Nanobody design against a Chengkuizengella DUF1572 protein

The target is a DUF1572 domain-containing protein from Chengkuizengella.

Target sequence: MGKHYLETVIQNFEGLKSLGERAIIQVDESHINFSENENSNSVSIIVKHLHGNMKSRWEHFLEVDGESSGRNRDSEFEGSIHTKEELFSIWNEGWDFVFNAIHNLEENDLNKIITIRSQPLTVIQAIQRQVSHYSYHVGQIVYLSKLLSSSWDSLSIPKGKSKEFNKRMMNKNT

Starting nanobody, numbered sequentially along the chain: EVQLVESGGGLVQAGGSLRLSCVASGISIRHFSLAWYRQPPGNERDWVATISTAVTFYADSVKGRFTVSRDNAKNTLYLQMNSLEPEDTATYYCWDQRRKIWGQGTLVTVSS

Structure prediction before any mutation:
């Protein structure tokens, strides 16, 4: 059960990373810093936010509270990202913290207690907190990327094509 | 020990093609992004291409001519270079951003 749980979480994170990438690549480079107003975040700001969270939660996952590791929350909303290459560099560095940590977990680690913001959590609870958090931000990225794209390739089954998709999957399984 | 080893460089005429390889050892490339860079003679290293989990993207100077891919079973990153021009002459490196590791490089010379 625990080994299968870890494999499933890895697949979830791979799926989230893939979804975000397929959305971001469709945004024109001139729009990666666009925000509608001071209350909304650009794609770049969301990526910086994810990176900061990923580093603080995963770099020393079993050892320290991420908030005590020196995370600078203010820097997540400042600084310059001017190219997609720079944006993907920050994106990939964040995800590297995640995958490095999750690949090093064993099923015996799942019931261990760690601390986030002085609150005790099992490793499972901490993982699930991050699955929810990254799903939220990837959803924001997808929504914003679609809004900002000059043309859009669907990231999922095209509208009205569910039967065609299901038929292809049945044929692959036979 | 993590190592990246490039190969496939050589002399080619303008308009020709080459495929470069970067074999990784000590790591699996499946879940990590890798990049190609190049260093023209007497110049700094320039970014060429990145392969990420779901996407690839390229410097404007090579877009449409170069294709990056990977073979996870062989733990190998590839750079297919088509329609080569003399300006593509450089030493080509693969790069692991996570570990800050360069390969040794492979020289590509494009003659006019």
């Amino acid at each position: 059960m625990g080994k299968h749980y870890l494999e499933t979480v890895i697949q979830n994170f791979e799926g989230l990373k893939s979804l975000g990438e397929r959305a971001i690549i469709q945004v024109d480079e001139s729009h990666i810093n666009f925000s509608e107003n001071e209350n909304s975040n650009s794609v770049s700001i969301i990526v910086k936010h994810l990176h900061g969270n990923m580093k603080s939660r995963w770099e020393h996952f079993l050892e320290v509270d991420g908030e005590s590791s020196g995370r600078n929350r203010d820097s997540e909303f400042e600084g310059s990202i001017h190219t997609k290459e720079e944006l993907f560099s920050i994106w990939n560095e964040g995800w590297d913290f995640v995958f490095n940590a999750i690949h090093n977990l064993e099923e015996n680690d799942l019931n261990k207690i760690i601390t986030i913001r002085s609150q005790p959590l099992t490793v499972i609870q901490a993982i699930q907190r991050q699955v929810s958090h990254y799903s939220y931000h990837v959803g924001q990225i997808v929504y914003l990327s679609k809004l900002l794209s000059s043309s859009w390739d669907s990231l999922s089954i095209p509208k009205g094509k569910s039967k065609e998709f299901n038929k292809r999957m049945m044929n692959k399984n036979t | 020990e993590v190592q990246l080893v490039e190969s496939g460089g050589g002399l080619v005429q303008a308009g020709g093609s080459l495929r470069l390889s970067c074999v990784a050892s000590g790591i699996s490339i499946r879940h990590f992004s890798l990049a190609w860079y190049r260093q023209p003679p007497g110049n700094e290293r320039d970014w060429v291409a990145t392969i990420s989990t779901a996407v690839t993207f390229y410097a404007d100077s090579v877009k449409g001519r170069f294709t990056v891919s990977r073979d996870n079973a062989k733990n190998t990153l590839y750079l297919q270079m088509n329609s080569l021009e003399p300006e593509d002459t450089a030493t080509y490196y693969c790069w692991d951003q996570r570990r800050k590791i360069w390969g040794q490089g492979t020289l590509v010379t494009v003659s006019s």

All structures and binding changes here are computed predictions, and none is confirmed by experiment.

Round 1 mutates the nanobody with S33P in CDR1 and T53V and V55L in CDR2. In silico, affinity falls far below that of the starting design, which remains the current lead. In the lead, S33 rests against target N92, T53 hydrogen bonds to target K17, and V55 sits among target E21, R22, I25 and F88. The variant cannot be placed reliably. Valine lacks threonine's hydroxyl, which may cost the bond to K17, but any of the three mutations could be responsible.

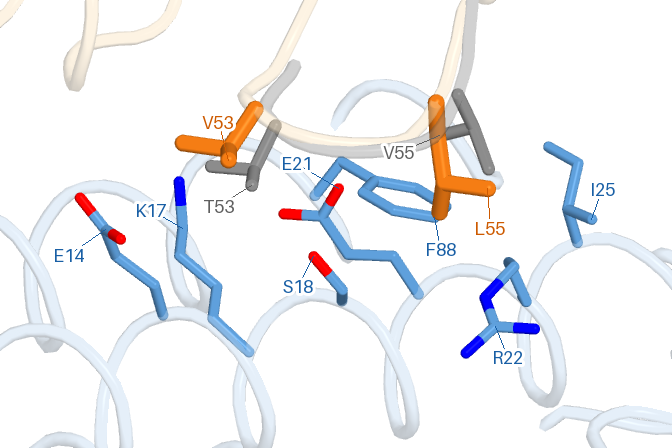
V55L and T53V overlaid on the earlier pose near target K17, E21, I25 and F88, with old side chains gray, new ones orange and target residues blue. Dashes in these pictures mark polar contacts in a single prediction; the text goes by what most predictions agree on, which may be fewer bonds.

Round 2 combines S52D and A54T in CDR2 with R98N in CDR3. Carrying these, the binder is predicted to interact much more weakly than the current lead. Originally, S52 hydrogen bonds to target E21 and N92, A54 lies against target S18 and R22, and R98 meets target D96. No dependable complex emerges for the variant. An aspartate beside E21 could be repelled, though its effect is not separated from the others.

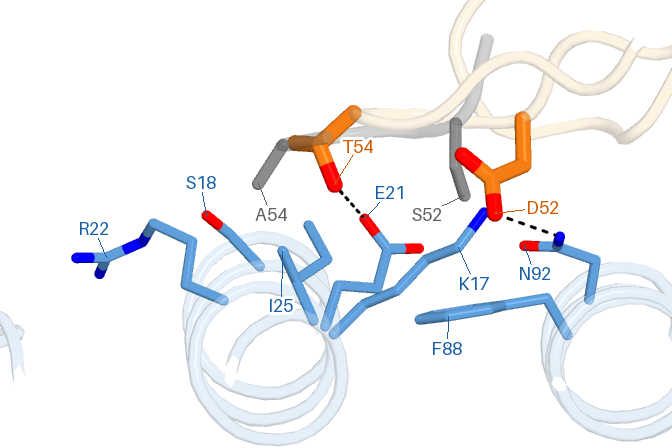
S52D and A54T with target S18, E21, R22 and N92.

Round 3 tries A54V alone. Given this mutation, the variant is expected to fall far short of the current lead in binding. A54 touches target S18 and R22 while its backbone hydrogen bonds to target E21. With valine, the binding geometry becomes uncertain. A nonpolar side chain that branches right beside the backbone may fit poorly against this polar stretch of helix.

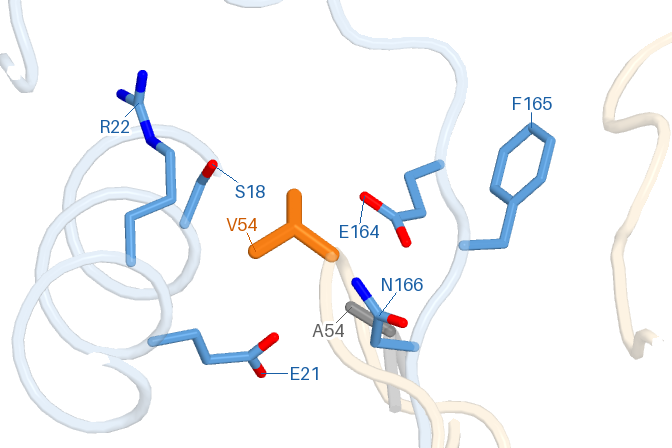
A54V with target S18, E21 and R22.

Round 4 makes S52N, A54P and F57Y, all in CDR2. When they are modeled, the complex is severely destabilized. The lead's F57 lies against target I25, E85 and F88, but the variant's contacts cannot be assigned with confidence. Proline has no backbone NH to offer target E21, and tyrosine brings a hydroxyl to a largely nonpolar patch. Either could contribute, as could the longer side chain at 52.

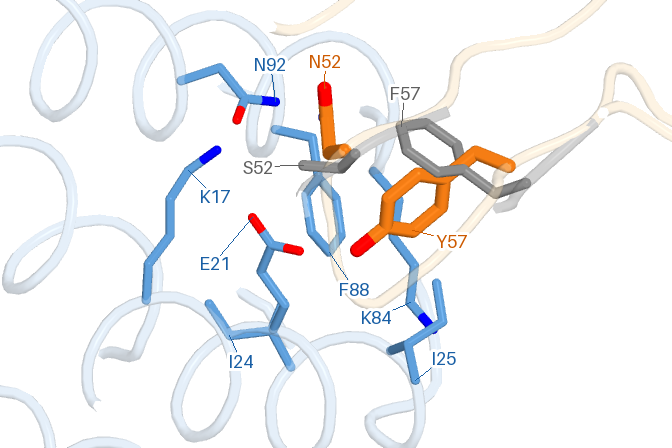
F57Y and S52N overlaid on the earlier pose near target E21, I25, F88 and N92.

Round 5 tests T53R in CDR2. In silico, affinity declines sharply relative to the current lead. T53 both touches and hydrogen bonds to target K17, and its backbone bonds to target E21. The arginine variant finds no convincing position on the target. A plausible reason is that a long, positive side chain crowds and repels the lysine.

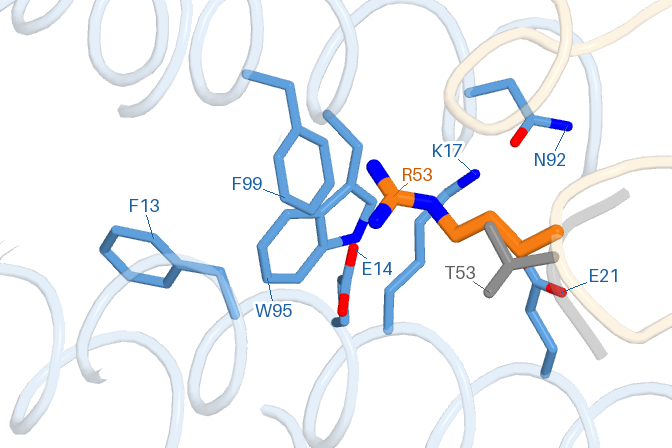
T53R overlaid on the earlier pose near target E14, K17 and E21.

Round 6 introduces Q97Y in CDR3. Carrying it, the binder forms a stronger predicted interaction than the current lead. Q97 hydrogen bonds to the side chain and backbone of target S89. Y97 gives up those bonds and lies against both S89 and target N92, while binder S33 gains a hydrogen bond to target K17. The ring's broader coverage of the helix may be worth more than glutamine's polar contacts. Q97Y is carried forward.

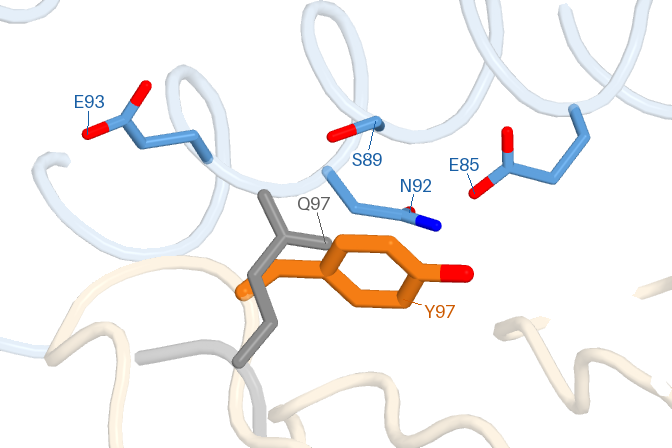
Q97Y with target S89 and N92.

Round 7 changes each CDR, with S33F, F57W and R98Y. Given these, the variant is expected to bind less well than the current lead. In the lead, S33 hydrogen bonds to target K17 and N92, F57 covers target I25, E85 and F88, and R98 runs along target E93, D96, F97 and N100. The variant docks differently: F33 meets target S35, E36, L147 and L148, W57 meets target F34 and S35, and Y98 bonds to E36 and touches L147. The three rings together may not fit the original site.

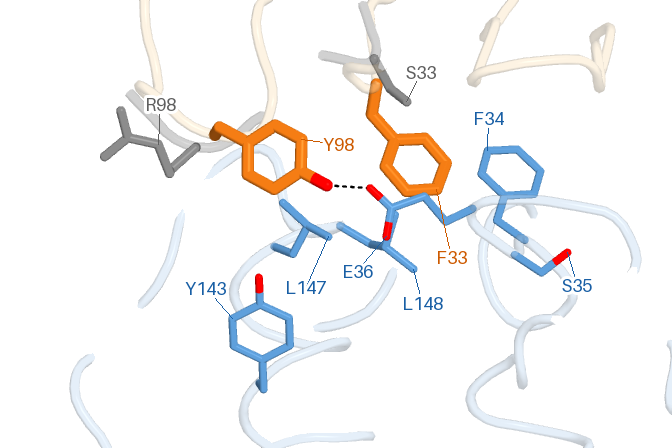
S33F and R98Y near target S35, E36, L147 and L148, with the old binder overlaid on the new pose.

Round 8 also changes each CDR, with H31Y, A54D and R98L. When these are modeled, the complex is stabilized. Y31 loses histidine's hydrogen bonds to target E14 and H103 but stays against both, and against target I10 and F99. D54 keeps alanine's contacts and adds a hydrogen bond to target S18 and a salt bridge with target R22. L98 still meets target D96, F97 and N100 but no longer reaches E93.

The aspartate is an appealing explanation, since it offers S18 and R22 polar partnerships that the similarly sized valine of round 3 cannot. No variant isolates it, however, so the gain belongs to the set. All three mutations join the current lead.

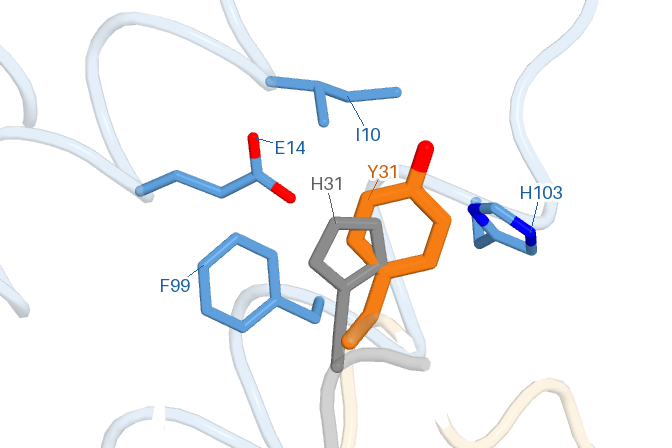
H31Y with target I10, E14, F99 and H103.

Round 9 makes K100R in CDR3. In silico, affinity drops below that of the current lead. Lysine and arginine each form a salt bridge with target E93, so the contacts do not explain the difference. The binder keeps K100.

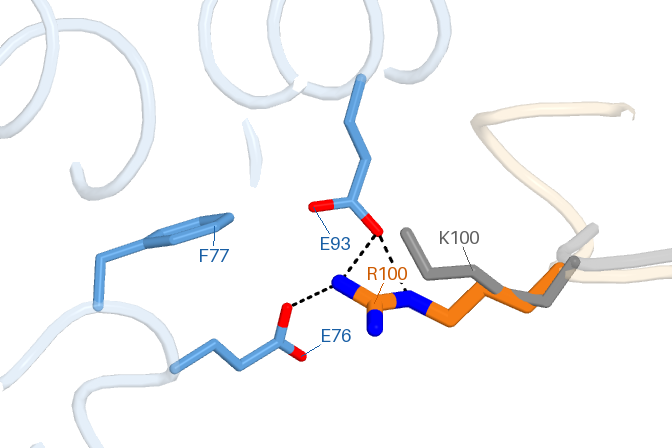
K100R with target E76, F77 and E93.

Round 10 restores the starting residue with Y97Q. Carrying it, the binder has a weaker predicted interaction than the current lead. Glutamine recovers its hydrogen bonds to target S89, but the ring's packing against S89 and target N92 disappears. Elsewhere, binder S33 loses its bond to target K17, framework Y37 loses its bond to target E85, and D54 no longer packs against target S18, although T53 now does. Together with round 6, this suggests that Y97 helps seat other parts of the interface. The tyrosine stays.

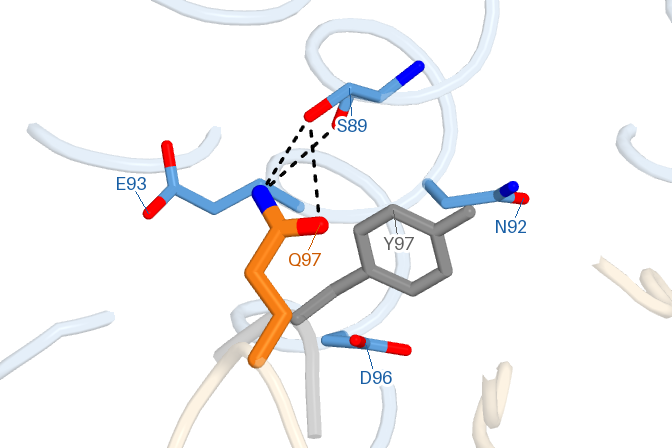
Y97Q with target S89, N92 and E93.

Round 11 tests F57G in CDR2. Given this mutation, the variant is expected to trail the current lead in binding by a wide margin. Phenylalanine covers target I25, E85 and F88, whereas glycine makes no lasting contact. The likely cost is leaving the hydrophobic I25 and F88 less covered, perhaps along with a looser backbone.

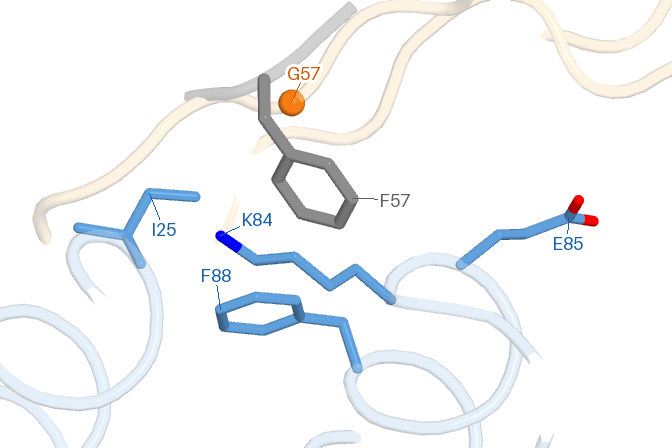
F57G with target I25, E85 and F88.

Round 12 introduces F32R in CDR1. When it is modeled, the complex is greatly destabilized. F32 nestles against target D96, F99 and N100. Arginine only grazes D96 and N100, and binder R99 loses its hydrogen bond to N100. No salt bridge appears despite the nearby aspartate, which suggests that this spot rewards a ring's packing more than a complementary charge.

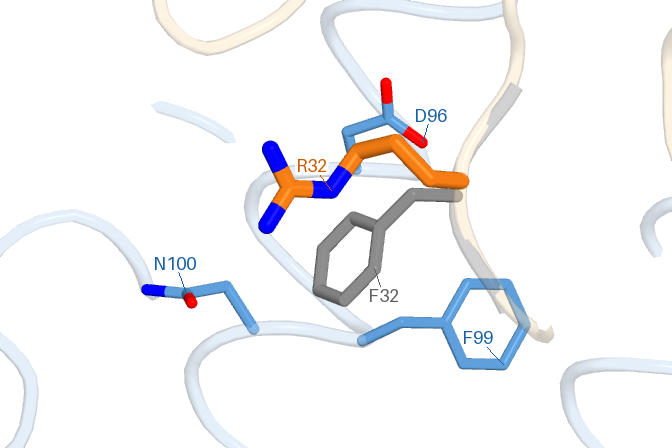
F32R with target D96, F99 and N100.

Round 13 alters consecutive CDR3 residues with Y97W, L98F and R99G. In silico, affinity declines steeply relative to the current lead. In the lead, Y97 and L98 lie along the target helix between S89 and N100, and R99 hydrogen bonds to N100. The variant has no trustworthy bound structure. Larger rings may crowd the helix and glycine removes a bonding side chain, but the individual effects are unknown.

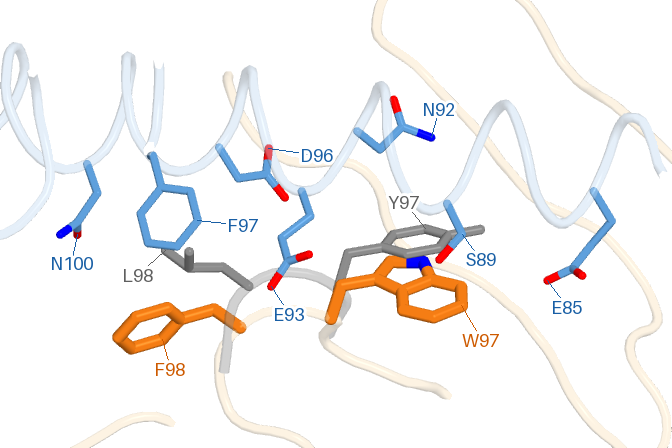
Y97W and L98F overlaid on the earlier pose near target S89, N92, D96, F97 and N100.

Round 14 makes F57L in CDR2. Carrying it, the binder is predicted to hold the target more tightly than the current lead does. Leucine preserves phenylalanine's contacts with target I25 and F88 and touches target K84 in place of E85. Set beside the glycine result, this suggests that the position needs a substantial hydrophobic side chain, and that leucine's shape fits better than a flat ring. F57L is carried forward.

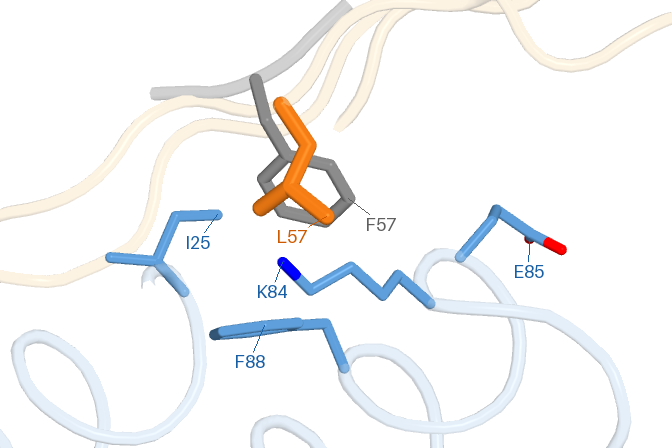
F57L with target I25, K84, E85 and F88.

Round 15 tries V55F in CDR2. Given this mutation, the variant is expected to bind far less well than the current lead. Phenylalanine retains valine's contacts with target E21, I25 and F88 but not R22. Binder S52 gains a hydrogen bond to E21, while T53 loses both its bond to target K17 and its packing there. The larger side chain seems to shift the loop at T53's expense. V55 stays.

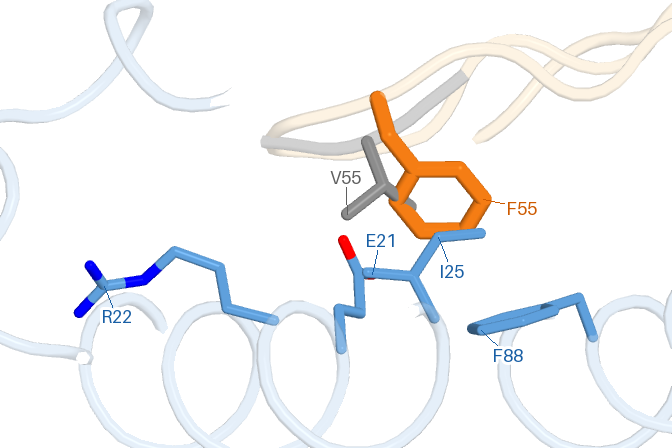
V55F with target E21, R22, I25 and F88.

The best design overall is the lead from round 14, carrying H31Y, A54D, F57L, Q97Y and R98L. It is predicted to bind far better than the starting nanobody, and its interface is modeled with confidence.

Final sequence: EVQLVESGGGLVQAGGSLRLSCVASGISIRYFSLAWYRQPPGNERDWVATISTDVTLYADSVKGRFTVSRDNAKNTLYLQMNSLEPEDTATYYCWDYLRKIWGQGTLVTVSS

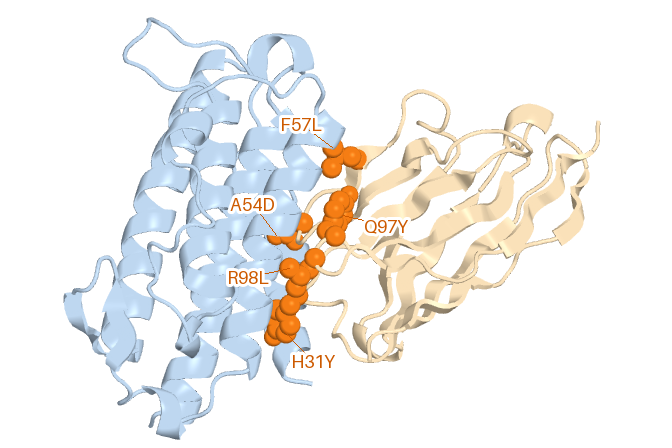
The final complex, with the target pale blue, the binder pale orange and the side chains that differ from the start as orange spheres.

The predictions favor a binder that spans the target's helical surface at I10 to I25 and K84 to H103. In CDR2, they favor small polar residues at 52 and 53, facing target N92 and K17, and moderately sized hydrophobic ones, V55 and L57, over target I25 and F88. An aspartate at 54 complements target S18 and R22, though its support comes jointly with Y31 and L98. In CDR1 and CDR3, the favored residues include the rings of F32, against target D96, F99 and N100, and Y97, against target S89 and N92. The best design also retains hydrogen bonds from S33 to target K17 and N92, and salt bridges from R30 to target E14 and from K100 to target E93.

The predictions disfavor arginine at binder positions 32 and 53, valine at 54, phenylalanine at 55 and glycine at 57, each at a large cost, and less severely glutamine at 97 and arginine at 100. Introducing several bulky aromatics together also fares poorly. Overall, they favor side chains sized to each spot, with polar groups where the target offers a partner and with CDR2's close fit against target K17 and E21 left intact.